The target is a bacterial YbjN domain-containing protein.

Target sequence: MNPALKAVRDYLESKGIKFEETAPNTIWFSLLVPTPETQGMPNRVVSCSIRIPQAIIQTLNFTVAVMAVELTDELFEHITSFFMRYQSTELKVGRIVVQPDGSILYHYCQFLGSGGNVDRFSVAAMITTAIIEISSIYKAKDDALRVLPKPTVSHFGLA

Starting nanobody, numbered sequentially along its chain: DVQLQESGGGSVQAGGSLTLSCTASGLRYLFPRMGWYRQAPGKERELIATITFDGDTKYKDSVQGRFIITRDNTGDNTKSTVTLQMNRLKPEDTAVYYCNTYNPLEQKDTWGQGTRVTVSS

A model of the two together, with the target as the first chain:
């Protein structure tokens, strides 16, 4: 087993987080993410993968399925532009990926050293920081959608 | 793994209503998007309605206004239930209806076994 994946597994076990290893070099699990400003919504459970792709340069890839938005082409351009700006100023370690189907992902990637290791504090920091950053993404999505014009009659009236 | 369990199919006269239900269960239960597809005999499977975790919906034009998709993310973090209320059914709505969820981390769909809906004239 790759030492970095062993470190991830040991961390998840230490926190009582269930996981699956049904694909090569991949760990699947779920995280509970606080959403304190979301009205009527409990904390969200998000699906996560941690992977080491087959490649000459070994990386640890942490990806989270954060949400989906049903998109028109115009809304896709607006959401993408908003998150490009948002992440450049508001995220410190991860990044937002907006896919054409409206899936919004959180992604973090780091190099593995010789021997394919990470230390246990790096794993804890990665997951803890992701929970914080994903929580902020839920609020930012609400802000992005709030500024969109609503469909109205055949033309806008000025008020 | 994710398991989808559909129910609610059956036979109805034209103009009638049916409600389909789909429960998703398994370890990875925030499904950002779930939906319903249908397949009539001799035709390709077609998407008819989707719903996101936050309740955003999209419908195929031929069912818009007649079908209503809703979603309930109740219980603990292991279940989502999606419901398709089908009103003013027509004979051309006769098909096998499939529940679907999409996993964007693997870019992979998961399908239910299907439930048959028959609409008599």
């Amino acid at each position: 087993m790759n030492p970095a994946l062993k470190a991830v597994r040991d961390y998840l076990e230490s926190k009582g987080i269930k996981f699956e290893e049904t694909a090569p070099n991949t760990i699947w699990f779920s995280l509970l993410v606080p959403t304190p400003e979301t009205q009527g919504m409990p904390n969200r459970v998000v699906s996560c993968s941690i992977r080491i792709p087959q490649a000459i340069i070994q990386t640890l890839n942490f990806t989270v399925a954060v949400m989906a938005v049903e998109l028109t082409d115009e809304l896709f351009e607006h959401i993408t532009s908003f998150f490009m700006r948002y992440q450049s100023t508001e995220l410190k370690v991860g990044r937002i990926v907006v896919q054409p189907d409206g899936s919004i992902l959180y992604h973090y990637c780091q190099f593995l050293g010789s021997g394919g290791n990470v230390d246990r504090f790096s794993v804890a920091a990665m997951i803890t920081t992701a929970i914080i950053e994903i929580s902020s993404i839920y609020k930012a999505k609400d802000d992005a959608l709030r500024v969109l014009p609503k469909p109205t009659v055949s033309h806008f009236g000025l008020a | 793994d994710v398991q989808l369990q559909e129910s609610g199919g059956g036979s109805v006269q034209a103009g009638g209503s049916l409600t389909l239900s789909c429960t998703a269960s398994g370890l990875r239960y925030l499904f950002p998007r779930m939906g319903w597809y249908r397949q009539a005999p001799g035709k390709e499977r077609e998407l008819i309605a989707t719903i996101t975790f936050d309740g955003d919906t999209k419908y195929k034009d031929s069912v818009q206004g007649r079908f209503i998709i809703t979603r309930d993310n109740t219980g603990d973090n292991t279940k989502s239930t999606v419901t398709l209320q089908m009103n003013r059914l027509k004979p051309e709505d006769t098909a096998v209806y499939y529940c679907n969820t999409y996993n964007p981390l693997e870019q992979k769909d998961t399908w239910g076994q299907g439930t048959r809906v028959t609409v008599s004239s």

All structures and binding outcomes here are computed, not measured.

Binder Leu30 rests on target Val45 and Val46, while binder Asp56 meets target Glu70 and binder Thr57 grazes it. Which way does binding move with L30Y, D56R and T57Y?

Predicted binding deteriorates sharply. No reliable pose emerges, though the larger side chains may crowd the interface. The starting design remains the reference, the best so far, on which substitutions are made.

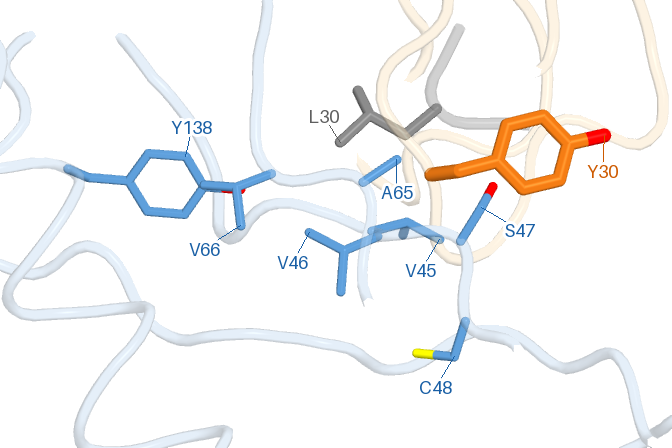
L30Y overlaid on the earlier pose near target Val45 and Val46, with the old side chain gray, the new orange and target residues blue. In every panel, a dashed line is a polar contact in that particular model; the discussion ignores those that don't recur across predictions.

What is the net effect of L27V, I51L, F53I and D54Y? In order, the old residues touch target Lys18, Glu20 and Ser30; brush Glu70; lean on Arg44; and form salt bridges with Arg44 and Lys141.

A large net loss in binding is predicted, without a dependable pose. Removing the negative charge between two basic target residues plausibly contributes.

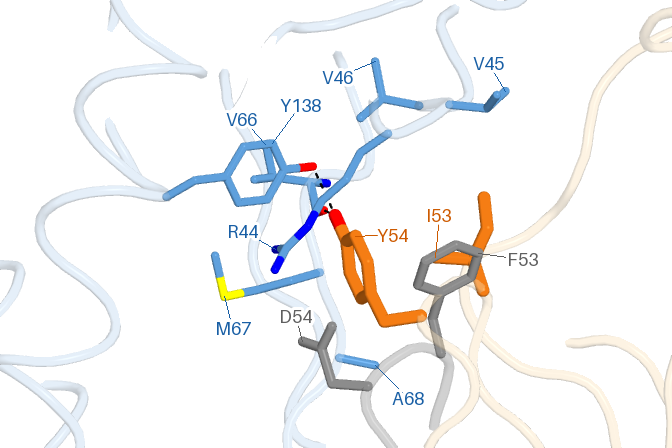
D54Y and F53I near target Arg44 and Tyr138.

Binder Phe31 has no steady partner, Phe53 lies against target Arg44, and Glu106 against target Trp28. Briefly, what do F31N, F53Y and E106D do to binding?

They improve it in the prediction, and this design becomes the reference. Binder Tyr53 and Asp106 keep the same partners and Asn31 finds none, so the contacts leave the gain unexplained.

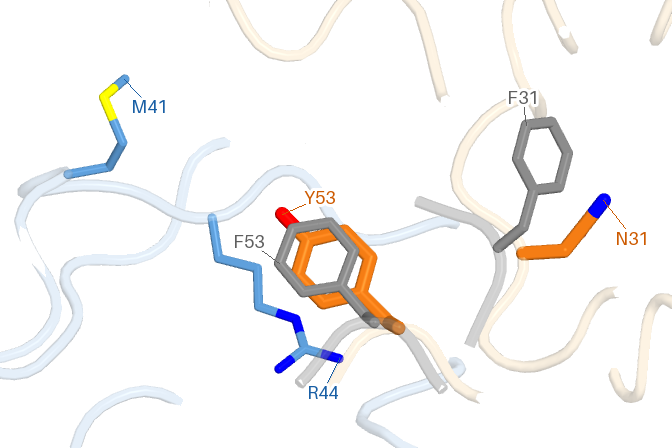
F31N and F53Y with target Met41 and Arg44.

Binder Arg28 touches target Trp28, Pro32 covers target Ala65, Met67 and Ala68, and binder Tyr59 makes no lasting contact. Would R28I, P32F and Y59L loosen the grip?

No, the modelled grip tightens greatly, making this the reference. Binder Ile28 packs against target Trp28 and Phe29, with a backbone hydrogen bond to target Ser47. Binder Phe32 also meets that serine, while Leu59 stays free. Binder Asn31 and Tyr102 gain hydrogen bonds to target Ser47 and Asp101, respectively. Nonpolar isoleucine may suit the aromatic patch better than arginine, though no substitution can be credited alone.

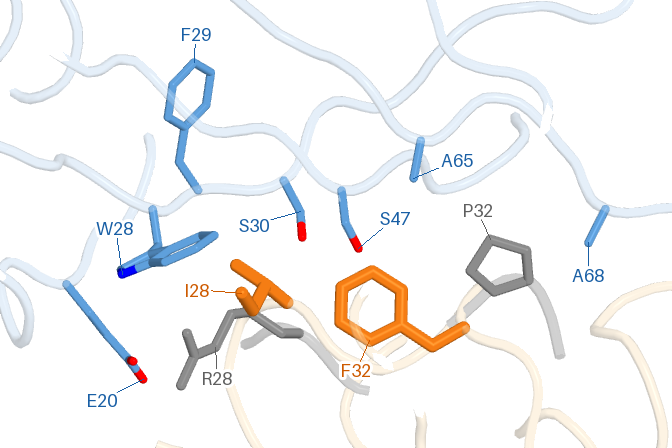
R28I and P32F near target Trp28, Phe29 and Ser47.

What happens to affinity with L27P, L30R and T50V? Binder Leu27 spans target Lys18 to Glu20 and hydrogen-bonds to target Ser30, Leu30 touches target Val45, and Thr50 hydrogen-bonds to target Glu70.

Predicted affinity falls steeply, and the pose shifts. Binder Pro27 keeps only target Glu20, binder Arg30 and Val50 lack stable partners, and binder Arg33 loses target Val69 and Glu70. Proline's lack of an amide hydrogen and valine's lack of a hydroxyl probably cost hydrogen bonds.

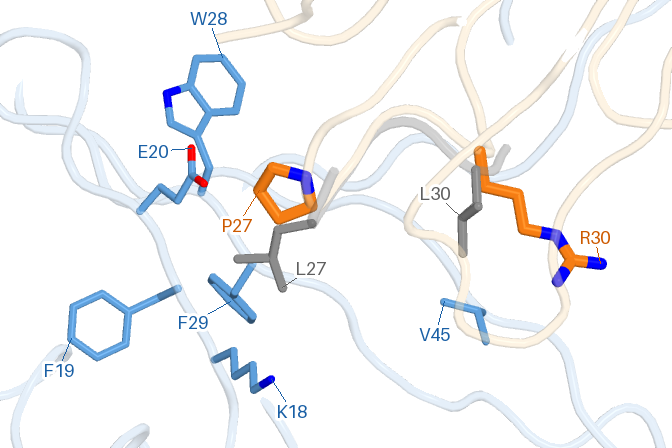
L27P and L30R near target Lys18, Glu20 and Val45.

In which direction do L30F, T52L, T57A and P104V take binding? The replaced residues respectively touch target Val45; Ala68 and Glu70; Glu70, faintly; and Leu105.

Computed binding deteriorates badly. With no trustworthy pose, the cause stays uncertain, though losing proline could relax the CDR3 loop.

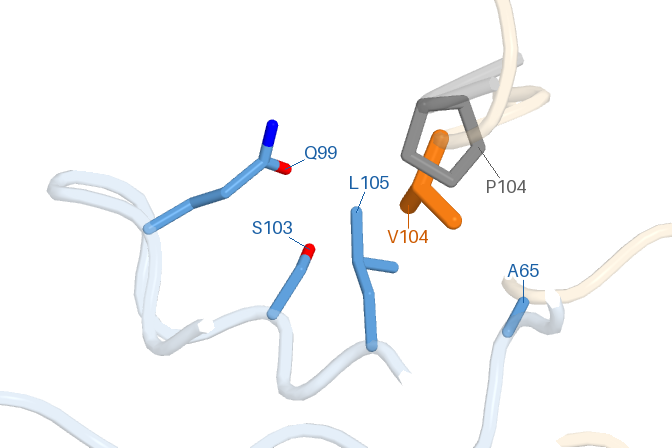
P104V near target Ala65, Ser103 and Leu105.

Binder Leu27 holds target Lys18 to Glu20 and Ser30, Ile28 meets target Trp28, Phe29 and Ser47, and Asn103 touches target Trp28. What is the net result of L27I, I28A and N103D?

A heavy loss in binding is expected, and the binder cannot be placed reliably. Alanine may be too small to cover the target's aromatic pair.

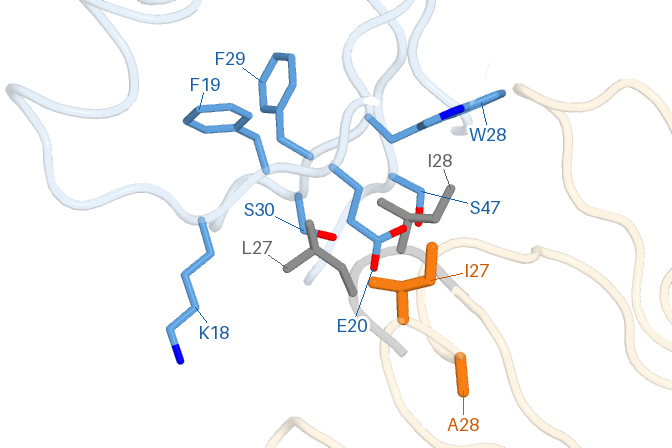
L27I and I28A overlaid on the earlier pose near target Phe19, Trp28 and Phe29.

Binder Leu30 touches target Val45, Lys58 meets target Glu70, and Gln107 skims target Gln99. Binder Leu105 sits among target Trp28, Ser47 to Ser49 and Thr63 to Ala65. How do L30G, K58R, L105I and Q107R affect binding?

They improve predicted binding and are carried into the reference. Binder Arg58 forms a salt bridge with target Glu70, hydrogen-bonds to the target Leu71 backbone and reaches target His155 and Phe156, the latter now also met by binder Leu47. Binder Ile105 keeps its site except the serines, while Gly30 and Arg107 only graze the target. Arginine's reach and multiple hydrogen-bond donors offer a plausible reason, untested alone.

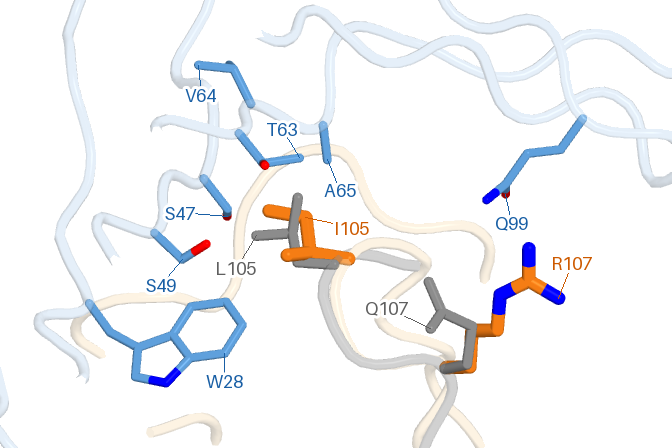
L105I and Q107R near target Trp28, Thr63 and Gln99.

Would Y29L, F32A and N103K weaken the hold? Binder Tyr29 brushes target Ser47, Phe32 covers target Ser47 and Ala65, and Asn103 leans on target Trp28.

Yes, the predicted hold loosens greatly, leaving no credible pose. Removing the phenylalanine ring may open a gap over the target's strands.

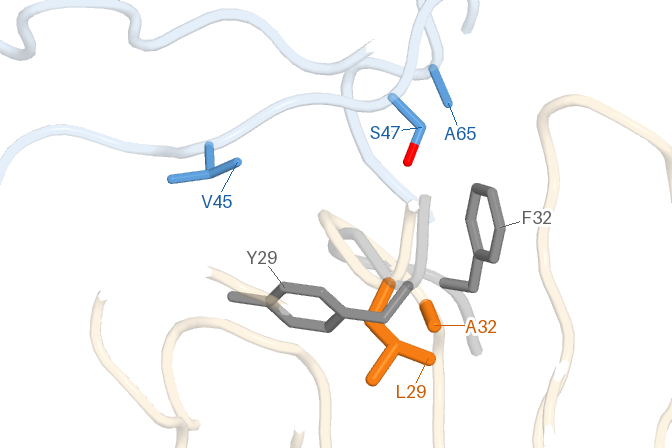
F32A and Y29L near target Val45, Ser47 and Ala65.

Binder Asn31 hydrogen-bonds to the target Val66 backbone, Tyr53 meets target Arg44, Ile105 occupies the site beside target Trp28, and Arg107 grazes target Gln99. What becomes of affinity with N31F, Y53F, I105L and R107Q?

Modelled affinity falls sharply. Binder Phe31 touches target Val45 and Val66, Leu105 regains the target serines, and Gln107 remains peripheral. However, binder Phe53, Leu47 and Asn103 lose their packing, and Arg33 loses its bond to target Val69. Lost hydrogen bonds may outweigh the added nonpolar contact.

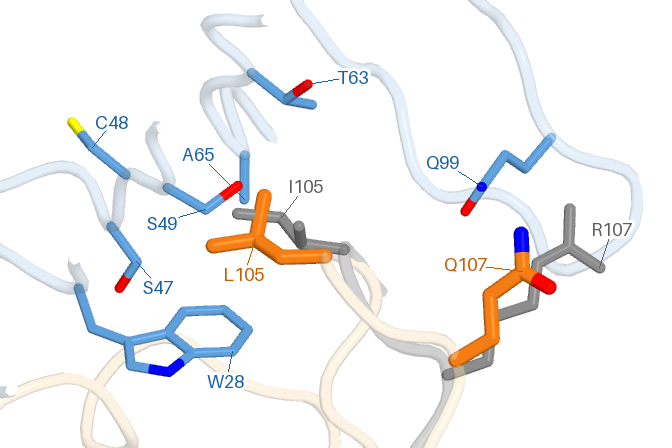
I105L and R107Q near target Trp28, Ser47 and Gln99.

Binder Asp54 pairs with target Arg44 and Lys141, whereas binder Gly30, Leu59 and Arg107 scarcely reach the target. Which way does binding go with G30A, D54R, L59F and R107K?

It is predicted to deteriorate severely. Binder Arg54 touches target Leu145 but brings positive charge beside target Lys141, probably turning attraction into repulsion. Binder Thr50 and Thr52 also lose target Glu70.

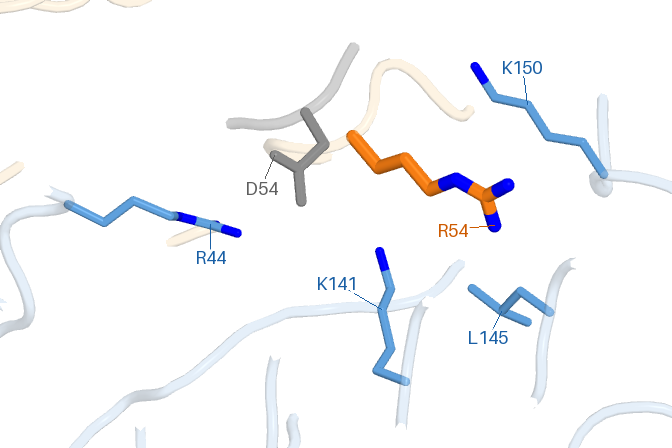
D54R near target Arg44, Lys141 and Leu145.

What is the overall effect of L27G, R33V, R58F and I105T? Binder Leu27 and Ile105 pack around target Phe19 and Trp28, respectively, while both arginines pair with target Glu70 and hydrogen-bond to the target backbone.

A large net loss in binding is computed, with no convincing pose. Giving up nonpolar packing and salt bridges together is a likely cause.

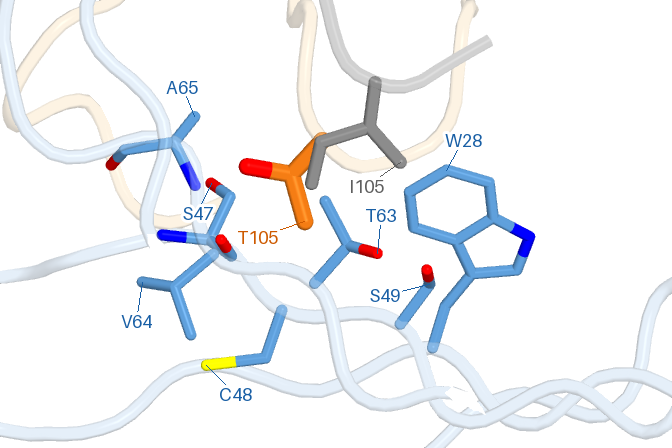
I105T overlaid on the earlier pose near target Trp28, Cys48 and Val64.

Binder Tyr29 and Thr57 lightly touch target Ser47 and Glu70, respectively, and binder Arg33 bonds to target Val69, Glu70 and Asp101. What about Y29D, R33L and T57S?

They strongly impair predicted binding. Binder Asp29 gains hydrogen bonds to target Ser47, but Leu33 and Ser57 have no stable partners, and binder Thr50 loses target Glu70. The new bonds apparently cannot replace the arginine's network.

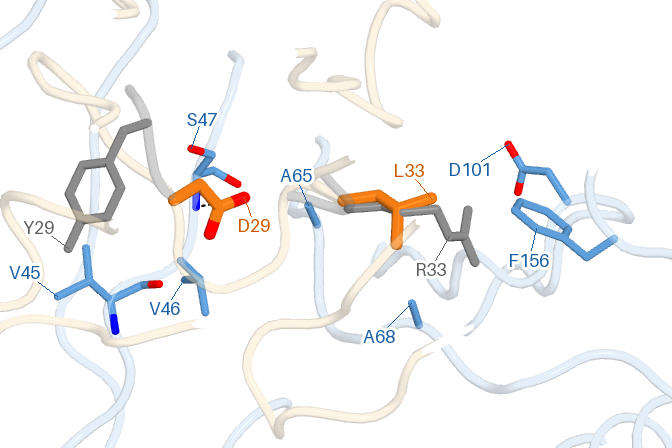
R33L and Y29D near target Ser47, Ala68 and Asp101.

Would T57D, L59F and I105V cost grip? Binder Thr57 and Leu59 skim the target, while Ile105 nestles against target Trp28, Cys48 and Thr63 to Ala65.

Yes, the grip is expected to loosen. Binder Val105 no longer reaches target Cys48 or Val64, suggesting it underfills the site. Binder Asp57 and Phe59 make little or no contact, and Ile28 loses target Phe29.

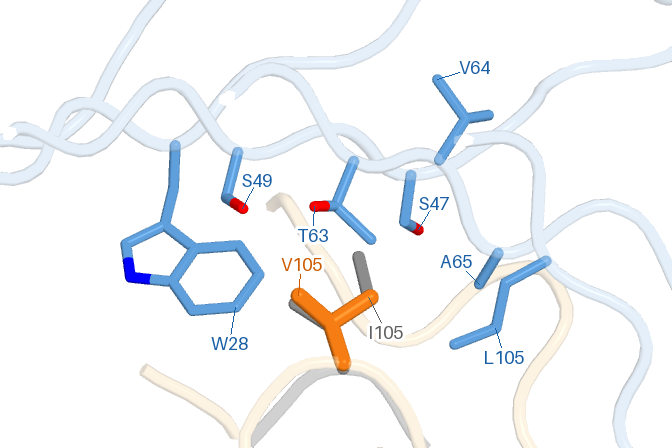
I105V near target Trp28, Thr63 and Val64.

How does affinity respond to L27D, R58F and D106M? Binder Leu27 lies along target Lys18 to Glu20, Arg58 engages target Glu70, Leu71, His155 and Phe156, and Asp106 touches target Trp28.

Predicted affinity drops steeply. Binder Asp27 pairs with target Lys18 but may be repelled by target Glu20. Binder Phe58 keeps only packing against target Glu70, being unable to form arginine's polar bonds, and Met106 still touches target Trp28.

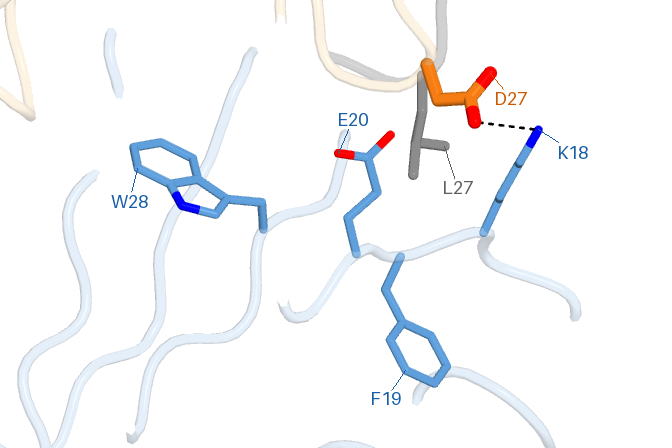
L27D near target Lys18, Phe19 and Glu20.

Binder Tyr53 rests on target Arg44, Asp56 on target Glu70, and Asn103 and Asp106 on target Trp28. Where do Y53I, D56Y, N103I and D106L send binding?

Modelled binding deteriorates greatly. Without a reliable pose, contacts cannot explain why.

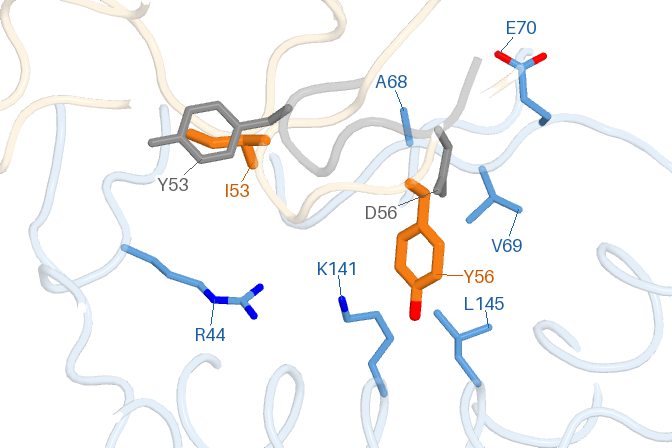
D56Y and Y53I near target Arg44, Glu70 and Lys141.

Which design comes out best overall?

It carries R28I, L30G, F31N, P32F, F53Y, K58R, Y59L, L105I, E106D and Q107R, and is predicted to bind far better than the start, through a confidently modelled interface.

Final sequence: DVQLQESGGGSVQAGGSLTLSCTASGLIYGNFRMGWYRQAPGKERELIATITYDGDTRLKDSVQGRFIITRDNTGDNTKSTVTLQMNRLKPEDTAVYYCNTYNPIDRKDTWGQGTRVTVSS

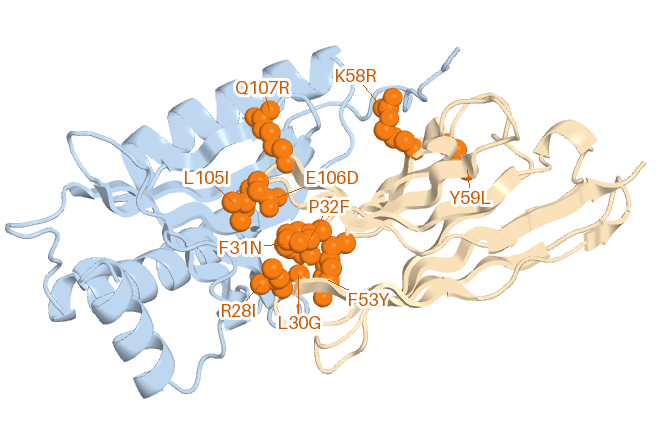
The final complex, with the target pale blue, the binder pale orange and substituted side chains as orange spheres.

What does this target want from a binder?

The predictions favor nonpolar cover for the target's strands: binder Leu27 beside target Phe19, Ile28 and Ile105 around target Trp28, and Phe32 over target Ser47 and Ala65. They also favor complementary polar groups: binder Arg33, Arg58 and Thr50 around target Glu70, Asp54 between target Arg44 and Lys141, and Asn31 at the target Val66 backbone.

They disfavor shrinking those nonpolar side chains, placing like charges beside target Glu20 or Lys141, and trading either arginine for a hydrophobic residue. Because substitutions come in groups, each preference remains an inference.